Reading the interface between a nanobody and a transposase zinc-ribbon protein

The surface this nanobody covers is made of helices and adjoining loops, with hydrophobic side chains set among charged and polar ones. It belongs to a transposase zinc-ribbon domain-containing protein from Ornithobacterium rhinotracheale. Nothing here has been measured: all structures and outcomes are computed predictions.

Target sequence: MKSLENVFLETNLVDFAHMIQSDEDCKQFLVEYKWKEGFECHKCHHTAFQERKDHSRTCNKCSYTESPTAHTIFHKVKFGLTKSFFIAFEYFKYKNVDTTSISKIYDIRKSTAAHFVKKLEKVHCLNPNCTCH

Starting nanobody: QVQLVESGGGLVQAGGSLRLSCAASGYLGHIIFMGWFRQAPGKEREGVAAMFDTSGNTLYADSVKGRFTISRDKGKNTVYLQMDSLKPEDTATYYCAAFKLRSDGTTPFQWGQGTQVTVSS

Structure prediction before any mutation:
């Protein structure tokens, strides 16, 4: 499965902005990204599931529930999923984001912006093509 | 809430140049990026160039890379599209757009009225 960073890098901004205009759009994007080829439970590897209203999938065998954001850089984002998508898009394209400007534009605390950018940096540095070291 | 007014369109011979301007007014906070789109008759509106308001980073459609340049003034109220080496295929209505975060958390496009660019062979 292609990394989320690489998917974002291959998507032009205009197409991305047409696809992503709300938190619901972000969830649907992650559903397609994670489960287009089928669901597999992270706990027991069973493939049958029930879909919940928030797009989470509950394994029919062991009852483990996985949200669309789980096991992605967007896991537990509390400041708005749409905001996080556009911050991540710019970061992965350019690697030079200004957290003060992000804080002002997206109306989030500077510490929140800085923490999320650091999370993106960590994910990028795990990419096989990374030169962070 | 944001008003966008394009100018600078016109008729130009192939190989020529034009510079489009987009003046933004109204409430300018929380703009994620501004950009230029175009639509030829019978075709879908397509993205041409964009600039992030957070950093000034720019993006271009492959069809215009090396020929078109997006820029803005120091006040960030006006965005420009310098179009060089124009081709008949660049003939379209050109729209300025702002992609803006609303208080309800959605990010709809805000569009200008458009300016016509016609490139004759």
């Amino acid at each position: 499965m292609k990394s989320l960073e690489n998917v974002f890098l291959e998507t032009n901004l205009v197409d991305f902005a047409h696809m992503i205009q709300s938190d619901e759009d972000c969830k649907q994007f992650l559903v397609e990204y994670k489960w287009k080829e089928g669901f597999e439970c992270h706990k027991c590897h069973h493939t049958a599931f029930q879909e919940r209203k928030d797009h989470s999938r509950t394994c029919n065998k062991c009852s483990y529930t996985e949200s669309p954001t789980a096991h992605t850089i967007f896991h537990k984002v509390k400041f708005g999923l749409t905001k996080s998508f556009f911050i991540a898009f710019e970061y992965f394209k350019y690697k030079n984001v200004d957290t003060t400007s992000i804080s002002k534009i997206y109306d989030i605390r500077k510490s929140t912006a800085a923490h999320f950018v650091k999370k993106l940096e960590k994910v990028h540095c795990l990419n096989p093509n990374c030169t962070c070291h | 809430q944001v008003q966008l007014v394009e100018s600078g369109g016109g008729l130009v011979q192939a190989g020529g140049s034009l510079r489009l301007s987009c003046a933004a007014s109204g409430y300018l906070g929380h703009i994620i990026f501004m950009g230029w789109f175009r639509q030829a008759p019978g075709k879908e509106r397509e993205g041409v160039a964009a600039m992030f308001d957070t950093s000034g980073n720019t993006l271009y459609a492959d069809s215009v890379k090396g020929r078109f340049t997006i820029s803005r003034d120091k006040g960030k109220n006006t965005v420009y599209l310098q179009m060089d080496s124009l081709k008949p295929e660049d003939t379209a209505t050109y729209y300025c757009a702002a992609f803006k975060l609303r208080s309800d958390g959605t990010t709809p496009f805000q569009w200008g009225q458009g300016t016509q660019v016609t490139v004759s062979s």

Numbering runs sequentially along each chain, with no antibody scheme applied. Substitutions are always in the nanobody, and each variant is compared with the parent sequence, the best design up to that point.

Is the Ile32→Tyr, Phe33→Val variant a stronger binder? Prediction: No, it is much weaker. In CDR1, Tyr32 keeps the isoleucine's contacts with target Phe86 and Tyr106 and adds Ile105. Next door, Phe33 spans target Leu13 and Ala17, whereas valine reaches only Leu13. Nanobody Ala50 now meets Leu13, but Thr107 loses its hydrogen bond to the target's Ile20 backbone. Crowding at 32 or poorer filling at 33 could be responsible.

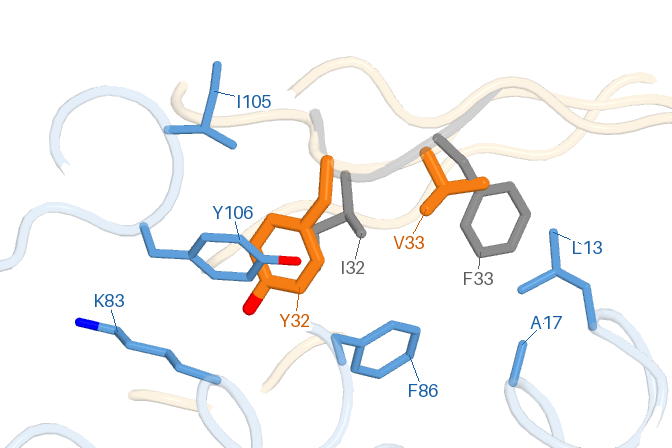
Ile32→Tyr and Phe33→Val near target Leu13, Ala17, Phe86 and Tyr106, with old side chains gray, new ones orange and target residues blue. Dashes in these pictures mark polar contacts in a single prediction; the discussion ignores those that don't recur across predictions.

Is the Ile32→Lys, Asn57→Leu variant a poorer binder than the parent sequence? Prediction: Yes, far poorer. The complex is too uncertain for new contacts to be read. Lysine puts a charge where Ile32 lies against target aromatic rings, and leucine in CDR2 cannot make Asn57's hydrogen bond to target Glu90. Either might be costly.

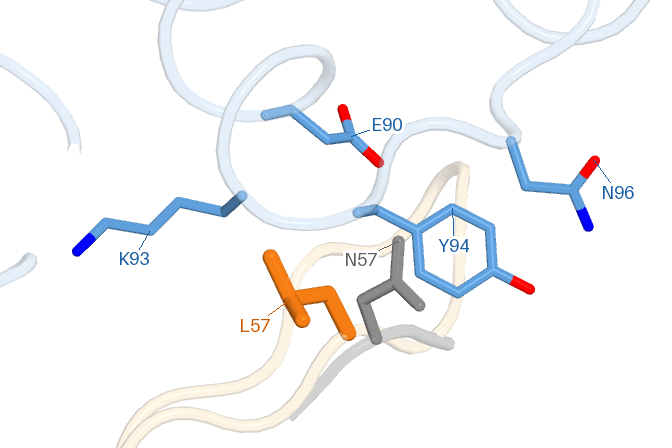
Asn57→Leu with target Glu90, Lys93, Tyr94 and Asn96.

Is the Ile32→Tyr, Thr107→Gln variant an improvement or a regression in binding? Prediction: A large regression. Again, no reliable arrangement emerges. In the parent, CDR3's Thr107 hydrogen-bonds to the backbone of target Ile20 and Gln21, a close fit that a longer side chain might disturb. Both Tyr32 variants fare badly, which casts suspicion on the tyrosine without isolating it.

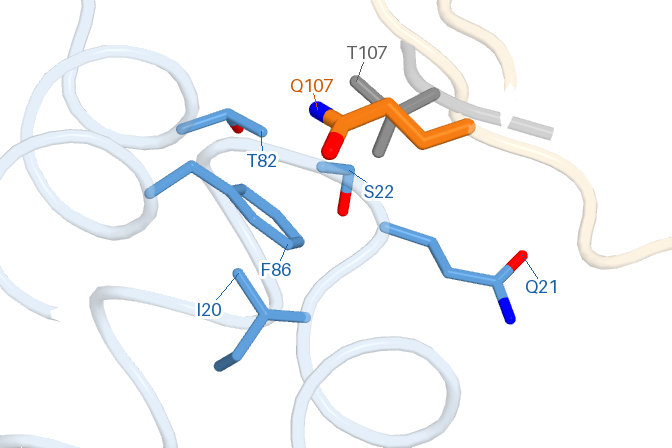
Thr107→Gln with target Ile20, Gln21, Ser22, Thr82 and Phe86.

How should the Ser55→Glu, Phe109→Lys variant rank against the parent in binding? Prediction: Far below it. Ser55 in CDR2 hydrogen-bonds to target Glu90; glutamate instead brings a negative charge close to target Asp98, where repulsion is likely. In CDR3, lysine trades Phe109's packing against target Ala17 and His18 for a hydrogen bond to His18. Nanobody Thr54 and Phe99 also lose contacts, so the damage may have several sources.

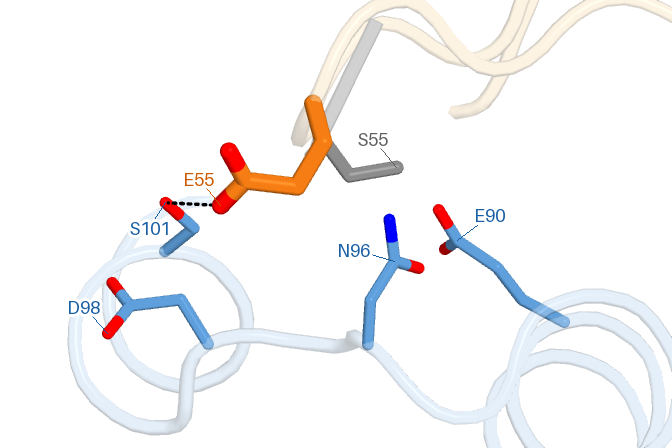
Ser55→Glu with target Glu90, Asn96, Asp98 and Ser101.

Is the Ile31→Leu variant a stronger binder? Prediction: No, it is weaker. Both side chains at this CDR1 position only graze target Ile105, so the contacts offer no explanation. Isoleucine's branching near the backbone may help shape the loop.

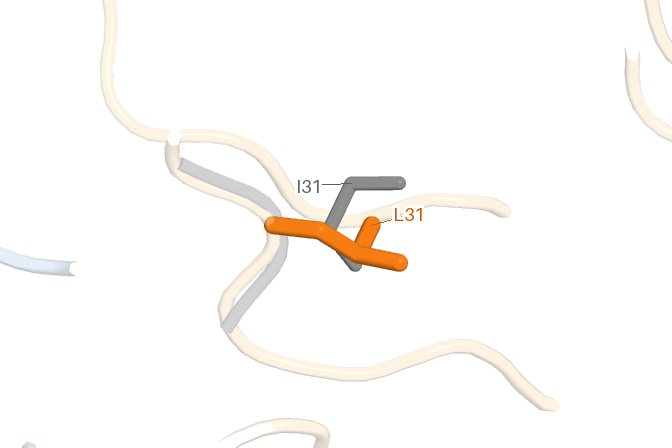
Ile31→Leu, with no target residue near enough to draw.

Does the Ile31→Leu, Leu101→Phe variant bind more poorly than the parent? Prediction: Yes, more poorly. In CDR3, Phe101 keeps the leucine's contacts with target Lys83 and Tyr106 and extends to Ile105, while Leu31 remains marginal. Since Leu31 is unfavorable alone, the larger ring evidently fails to rescue it but is not necessarily harmful.

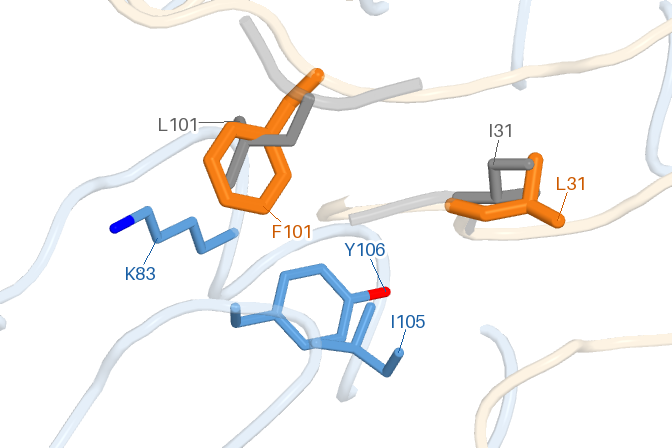
Leu101→Phe and Ile31→Leu with target Lys83, Ile105 and Tyr106.

For binding, is the Phe99→Leu variant a step forward or back? Prediction: A step forward. At this CDR3 position, leucine touches target Ala17 and Phe86 just as phenylalanine does, and nanobody Thr107 now rests against Phe86 too. The smaller hydrophobic side chain probably lets the loop settle more closely. Leu99 joins the parent sequence.

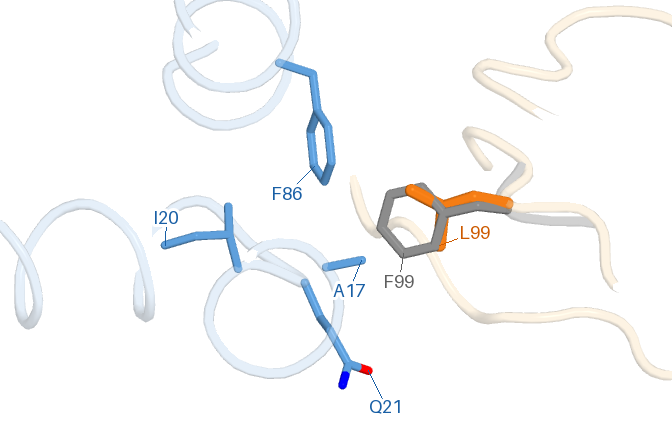
Phe99→Leu with target Ala17, Ile20, Gln21 and Phe86.

Where does the Phe33→Tyr, Leu99→Phe variant rank as a binder? Prediction: Far below the parent. Restoring Phe99 undoes the previous gain, and the contact between nanobody Thr107 and target Phe86 disappears. Tyr33 keeps target Leu13 but loses Ala17, suggesting that its hydroxyl suits this nonpolar spot poorly and adds to the cost.

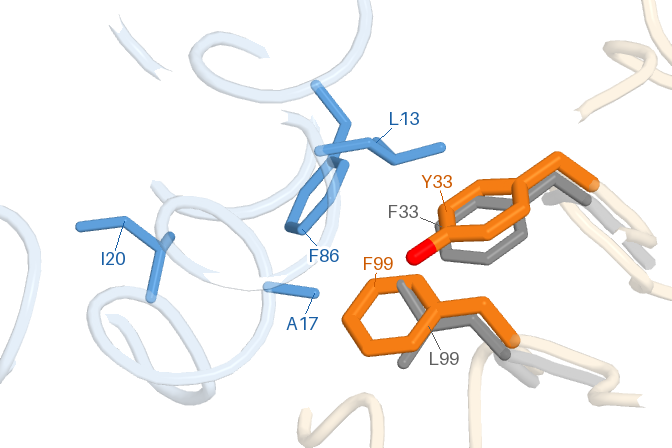
Phe33→Tyr and Leu99→Phe with target Leu13, Ala17, Ile20 and Phe86.

Does the Phe52→Ile, Asp53→Ala variant bind more strongly? Prediction: No, more weakly. Phe52 in CDR2 reaches target Leu13, Phe89, Glu90 and Tyr94; isoleucine keeps only the last two. Alanine gives up Asp53's faint contact with target Ile105. Nanobody Asn57 also loses its hydrogen bonds to target Glu90 and Asn96, and Leu59 leaves target Lys93. The missing ring is a plausible cause, though it is not tested alone.

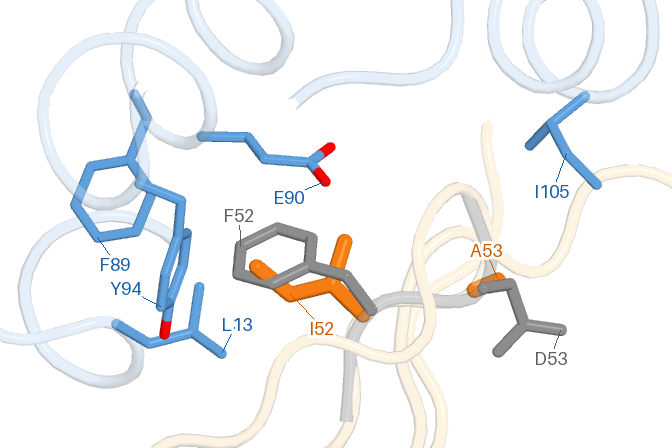
Phe52→Ile and Asp53→Ala with target Leu13, Phe89, Glu90, Tyr94 and Ile105.

Is the Leu28→Thr, Asp53→Met variant a poorer binder than the parent? Prediction: No, it is a better one. Position 28 in CDR1 has no lasting target contact either way, and Met53, like the aspartate, only brushes target Ile105. Nearby, nanobody Ser55 exchanges its hydrogen bond to target Glu90 for one to the Asp98 backbone and a contact with Val97. Removing a negative charge may help CDR2 sit against this acidic region, but the credit cannot be divided. Both substitutions are kept.

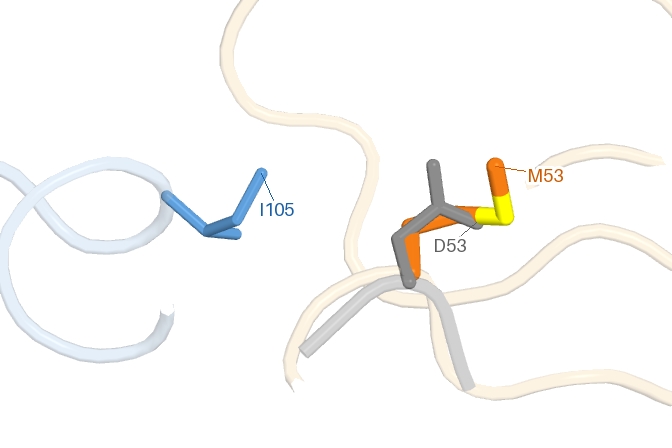
Asp53→Met beside target Ile105.

Is the Phe33→Val, Phe52→Tyr variant an improvement or a regression in binding? Prediction: A regression. Val33 again misses target Ala17, and Tyr52 loses target Phe89. Nanobody Ile32 leaves target Phe86, while Ser55 returns to target Glu90. A new contact between nanobody His30 and target Asp107 apparently cannot make up for the thinner hydrophobic packing.

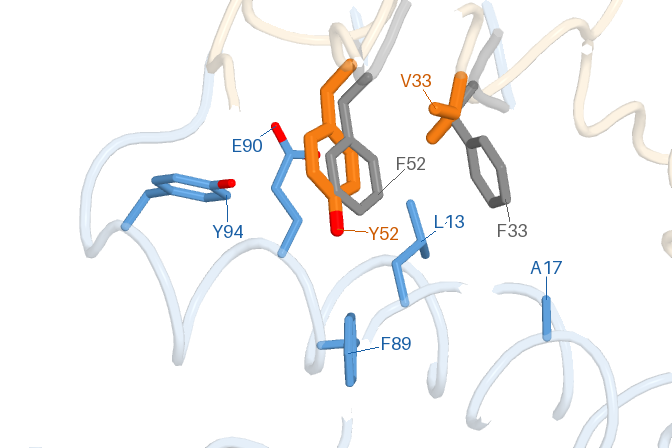
Phe52→Tyr and Phe33→Val with target Leu13, Ala17, Phe89, Glu90 and Tyr94.

How does the Phe52→Tyr, Phe109→Asp variant rank against the parent in binding? Prediction: Far below it. Tyr52 here loses both target Leu13 and Phe89, and the short, charged Asp109 makes no stable contact where phenylalanine covers target Ala17 and His18. Other contacts shift in all three CDRs. Weakening two aromatic anchors at once probably explains the size of the drop.

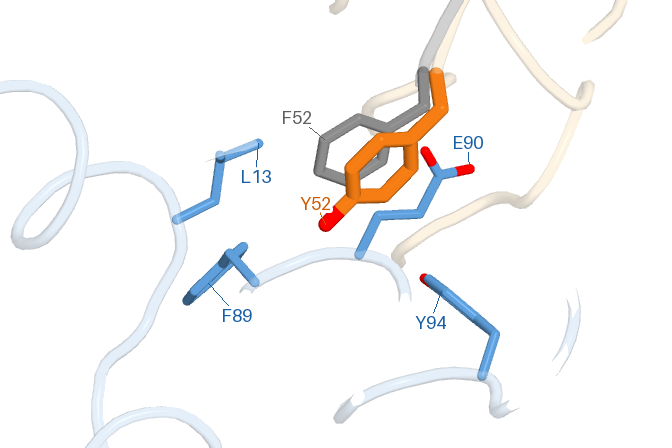
Phe52→Tyr with target Leu13, Phe89, Glu90 and Tyr94.

Is the Ser55→Tyr, Thr58→Leu variant a stronger binder? Prediction: No, it is weaker. Tyrosine spreads over target Glu90, Val97, Asp98 and Ser101 but lacks the serine's hydrogen bond to the Asp98 backbone. Further along CDR2, Leu58 keeps the backbone hydrogen bond to target Tyr94. Despite small gains elsewhere, nanobody Thr54 leaves target Ile102 and Asn57 loses its bond to target Asn96, hinting that added bulk displaces the loop.

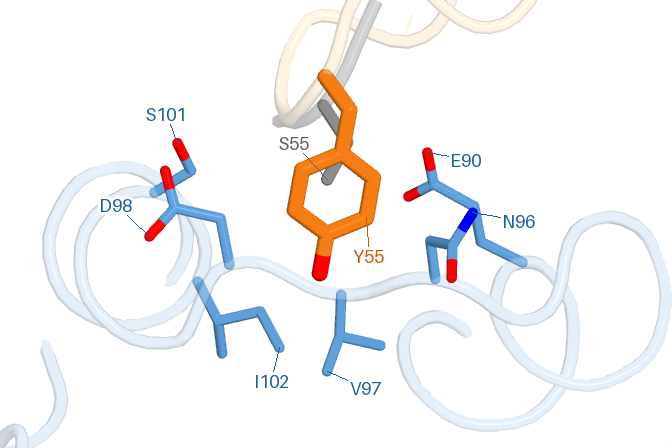
Ser55→Tyr with target Glu90, Asn96, Val97, Asp98 and Ser101.

Is the Gly29→Pro variant a poorer binder than the parent? Prediction: No, an equivalent one. Glycine in CDR1 has no regular target contact, and proline only skims target Ile105. The loop seems to tolerate a stiffer backbone here. The parent sequence stays unchanged.

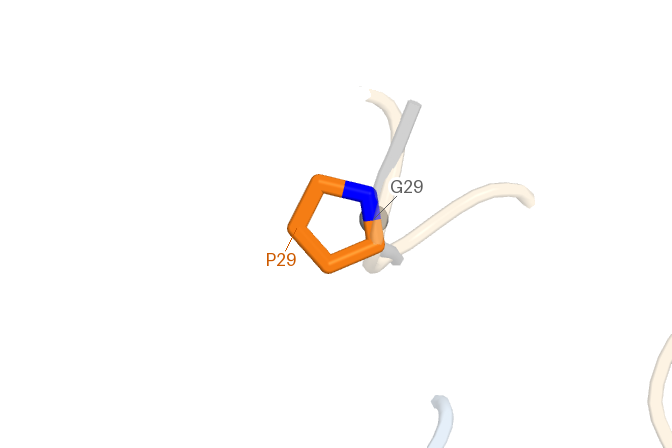
Gly29→Pro, with no target residue within drawing range.

Is the Gly29→Pro, Pro108→Ala variant a gain or a loss for binding? Prediction: A gain. Pro29 lightly touches target Lys104 and Ile105, while position 108 in CDR3 has no persistent contact before or after. Nanobody Thr54 adds packing against target Ser101, and Thr107 loses its bond to target Ile20. Because Pro29 alone is neutral, the benefit likely comes from Ala108 or the pairing, perhaps by freeing the CDR3 backbone. Both substitutions enter the parent sequence.

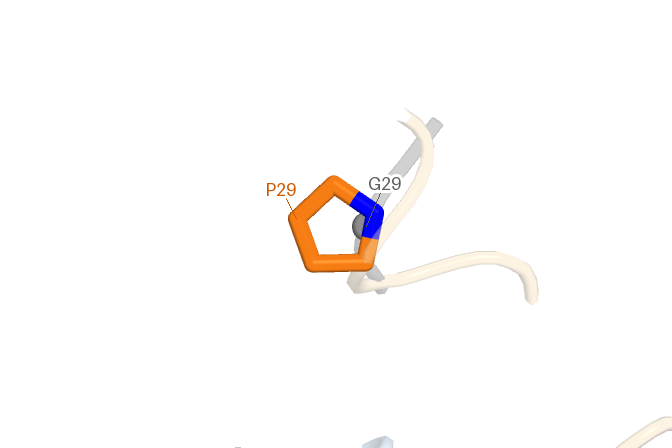
Gly29→Pro, with no target residue close enough to appear.

How should the Thr54→Glu variant be ranked as a binder? Prediction: Far below the parent. Thr54 in CDR2 hydrogen-bonds to target Glu90 and, through its backbone, to Ser101, while nestling against Ile102, Ile105 and Tyr106. Glutamate retains only Ile105, and nanobody Ser55 and Asn57 lose their bonds to the target's backbone. A long acidic side chain is probably both too large for this niche and repelled by Glu90.

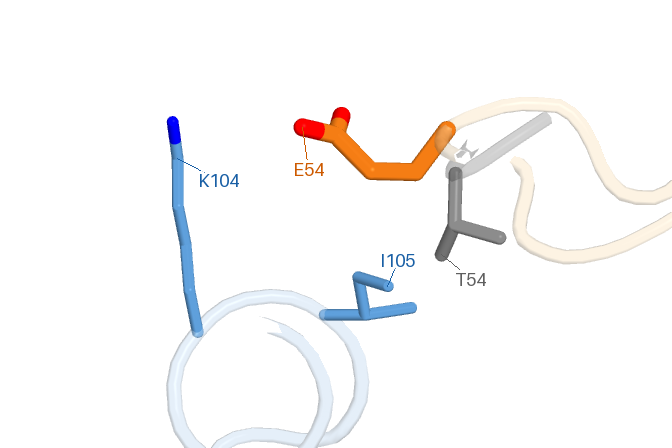
Thr54→Glu near target Lys104 and Ile105, with the old nanobody superimposed on the new pose.

Is the Asn57→Trp variant a stronger binder? Prediction: No, it binds about as well. Tryptophan gives up the hydrogen bond to target Glu90 but packs against Glu90, Tyr94 and Asn96 and keeps a bond to the Asn96 backbone. Nanobody Ser55 takes up hydrogen bonding to Glu90, and Thr107 regains target Ile20. These exchanges seem to balance, and the substitution is not kept.

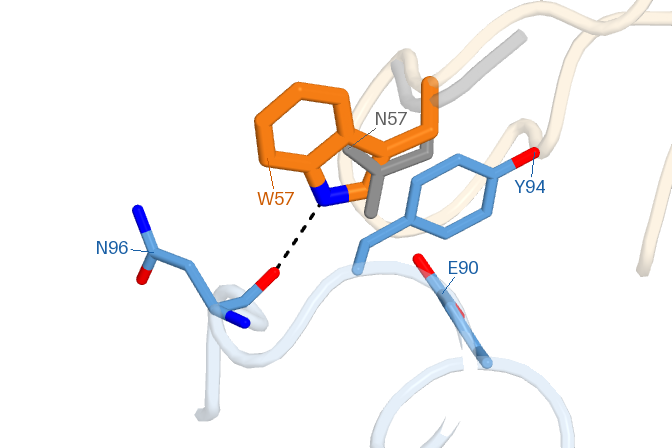
Asn57→Trp with target Glu90, Tyr94 and Asn96.

The best design overall carries Leu28→Thr, Gly29→Pro, Asp53→Met, Phe99→Leu and Pro108→Ala. It is predicted to bind far better than the starting nanobody, and its interface is modelled with confidence.

Final nanobody: QVQLVESGGGLVQAGGSLRLSCAASGYTPHIIFMGWFRQAPGKEREGVAAMFMTSGNTLYADSVKGRFTISRDKGKNTVYLQMDSLKPEDTATYYCAALKLRSDGTTAFQWGQGTQVTVSS

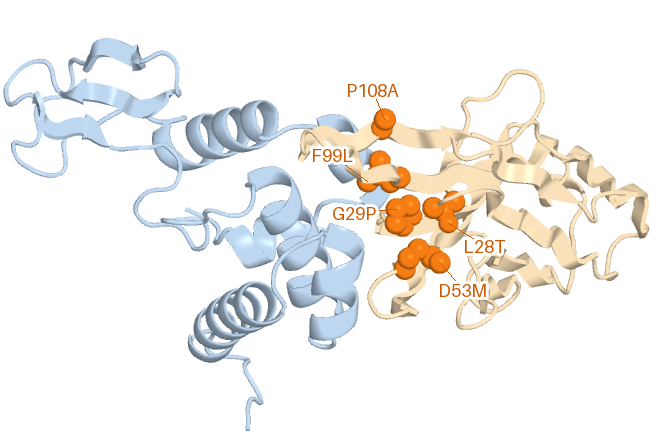
The whole final complex, with the target pale blue, the nanobody pale orange and side chains that differ from the start as orange spheres.

What does this target want from a binder? The predictions favor hydrophobic cover for its helices: nanobody Phe33 on target Leu13 and Ala17, Phe52 on Leu13, Phe89 and Tyr94, Phe109 on Ala17 and His18, and Ile32 on Phe86 and Tyr106. Nanobody Phe37, Leu59 and Leu101 extend that cover. Position 99 does better with leucine than with phenylalanine, so more bulk is no guarantee.

Around target Glu90 and Asp98, the predictions favor small, uncharged hydrogen-bonding residues, Thr54 and Ser55 in the nanobody, while position 57 accepts asparagine or tryptophan. Backbone hydrogen bonds involving nanobody His30, Thr58 and Thr107 secure the edges, and loop positions that hardly touch the target are worth exploring, though Ile31 is preferred to leucine. The clearest thing to avoid is glutamate at 54. On the less certain evidence of paired substitutions, the predictions also disfavor glutamate or tyrosine at 55, tyrosine or lysine at 32, charge at 109, and shrinking or hydroxylating the rings at 33 and 52.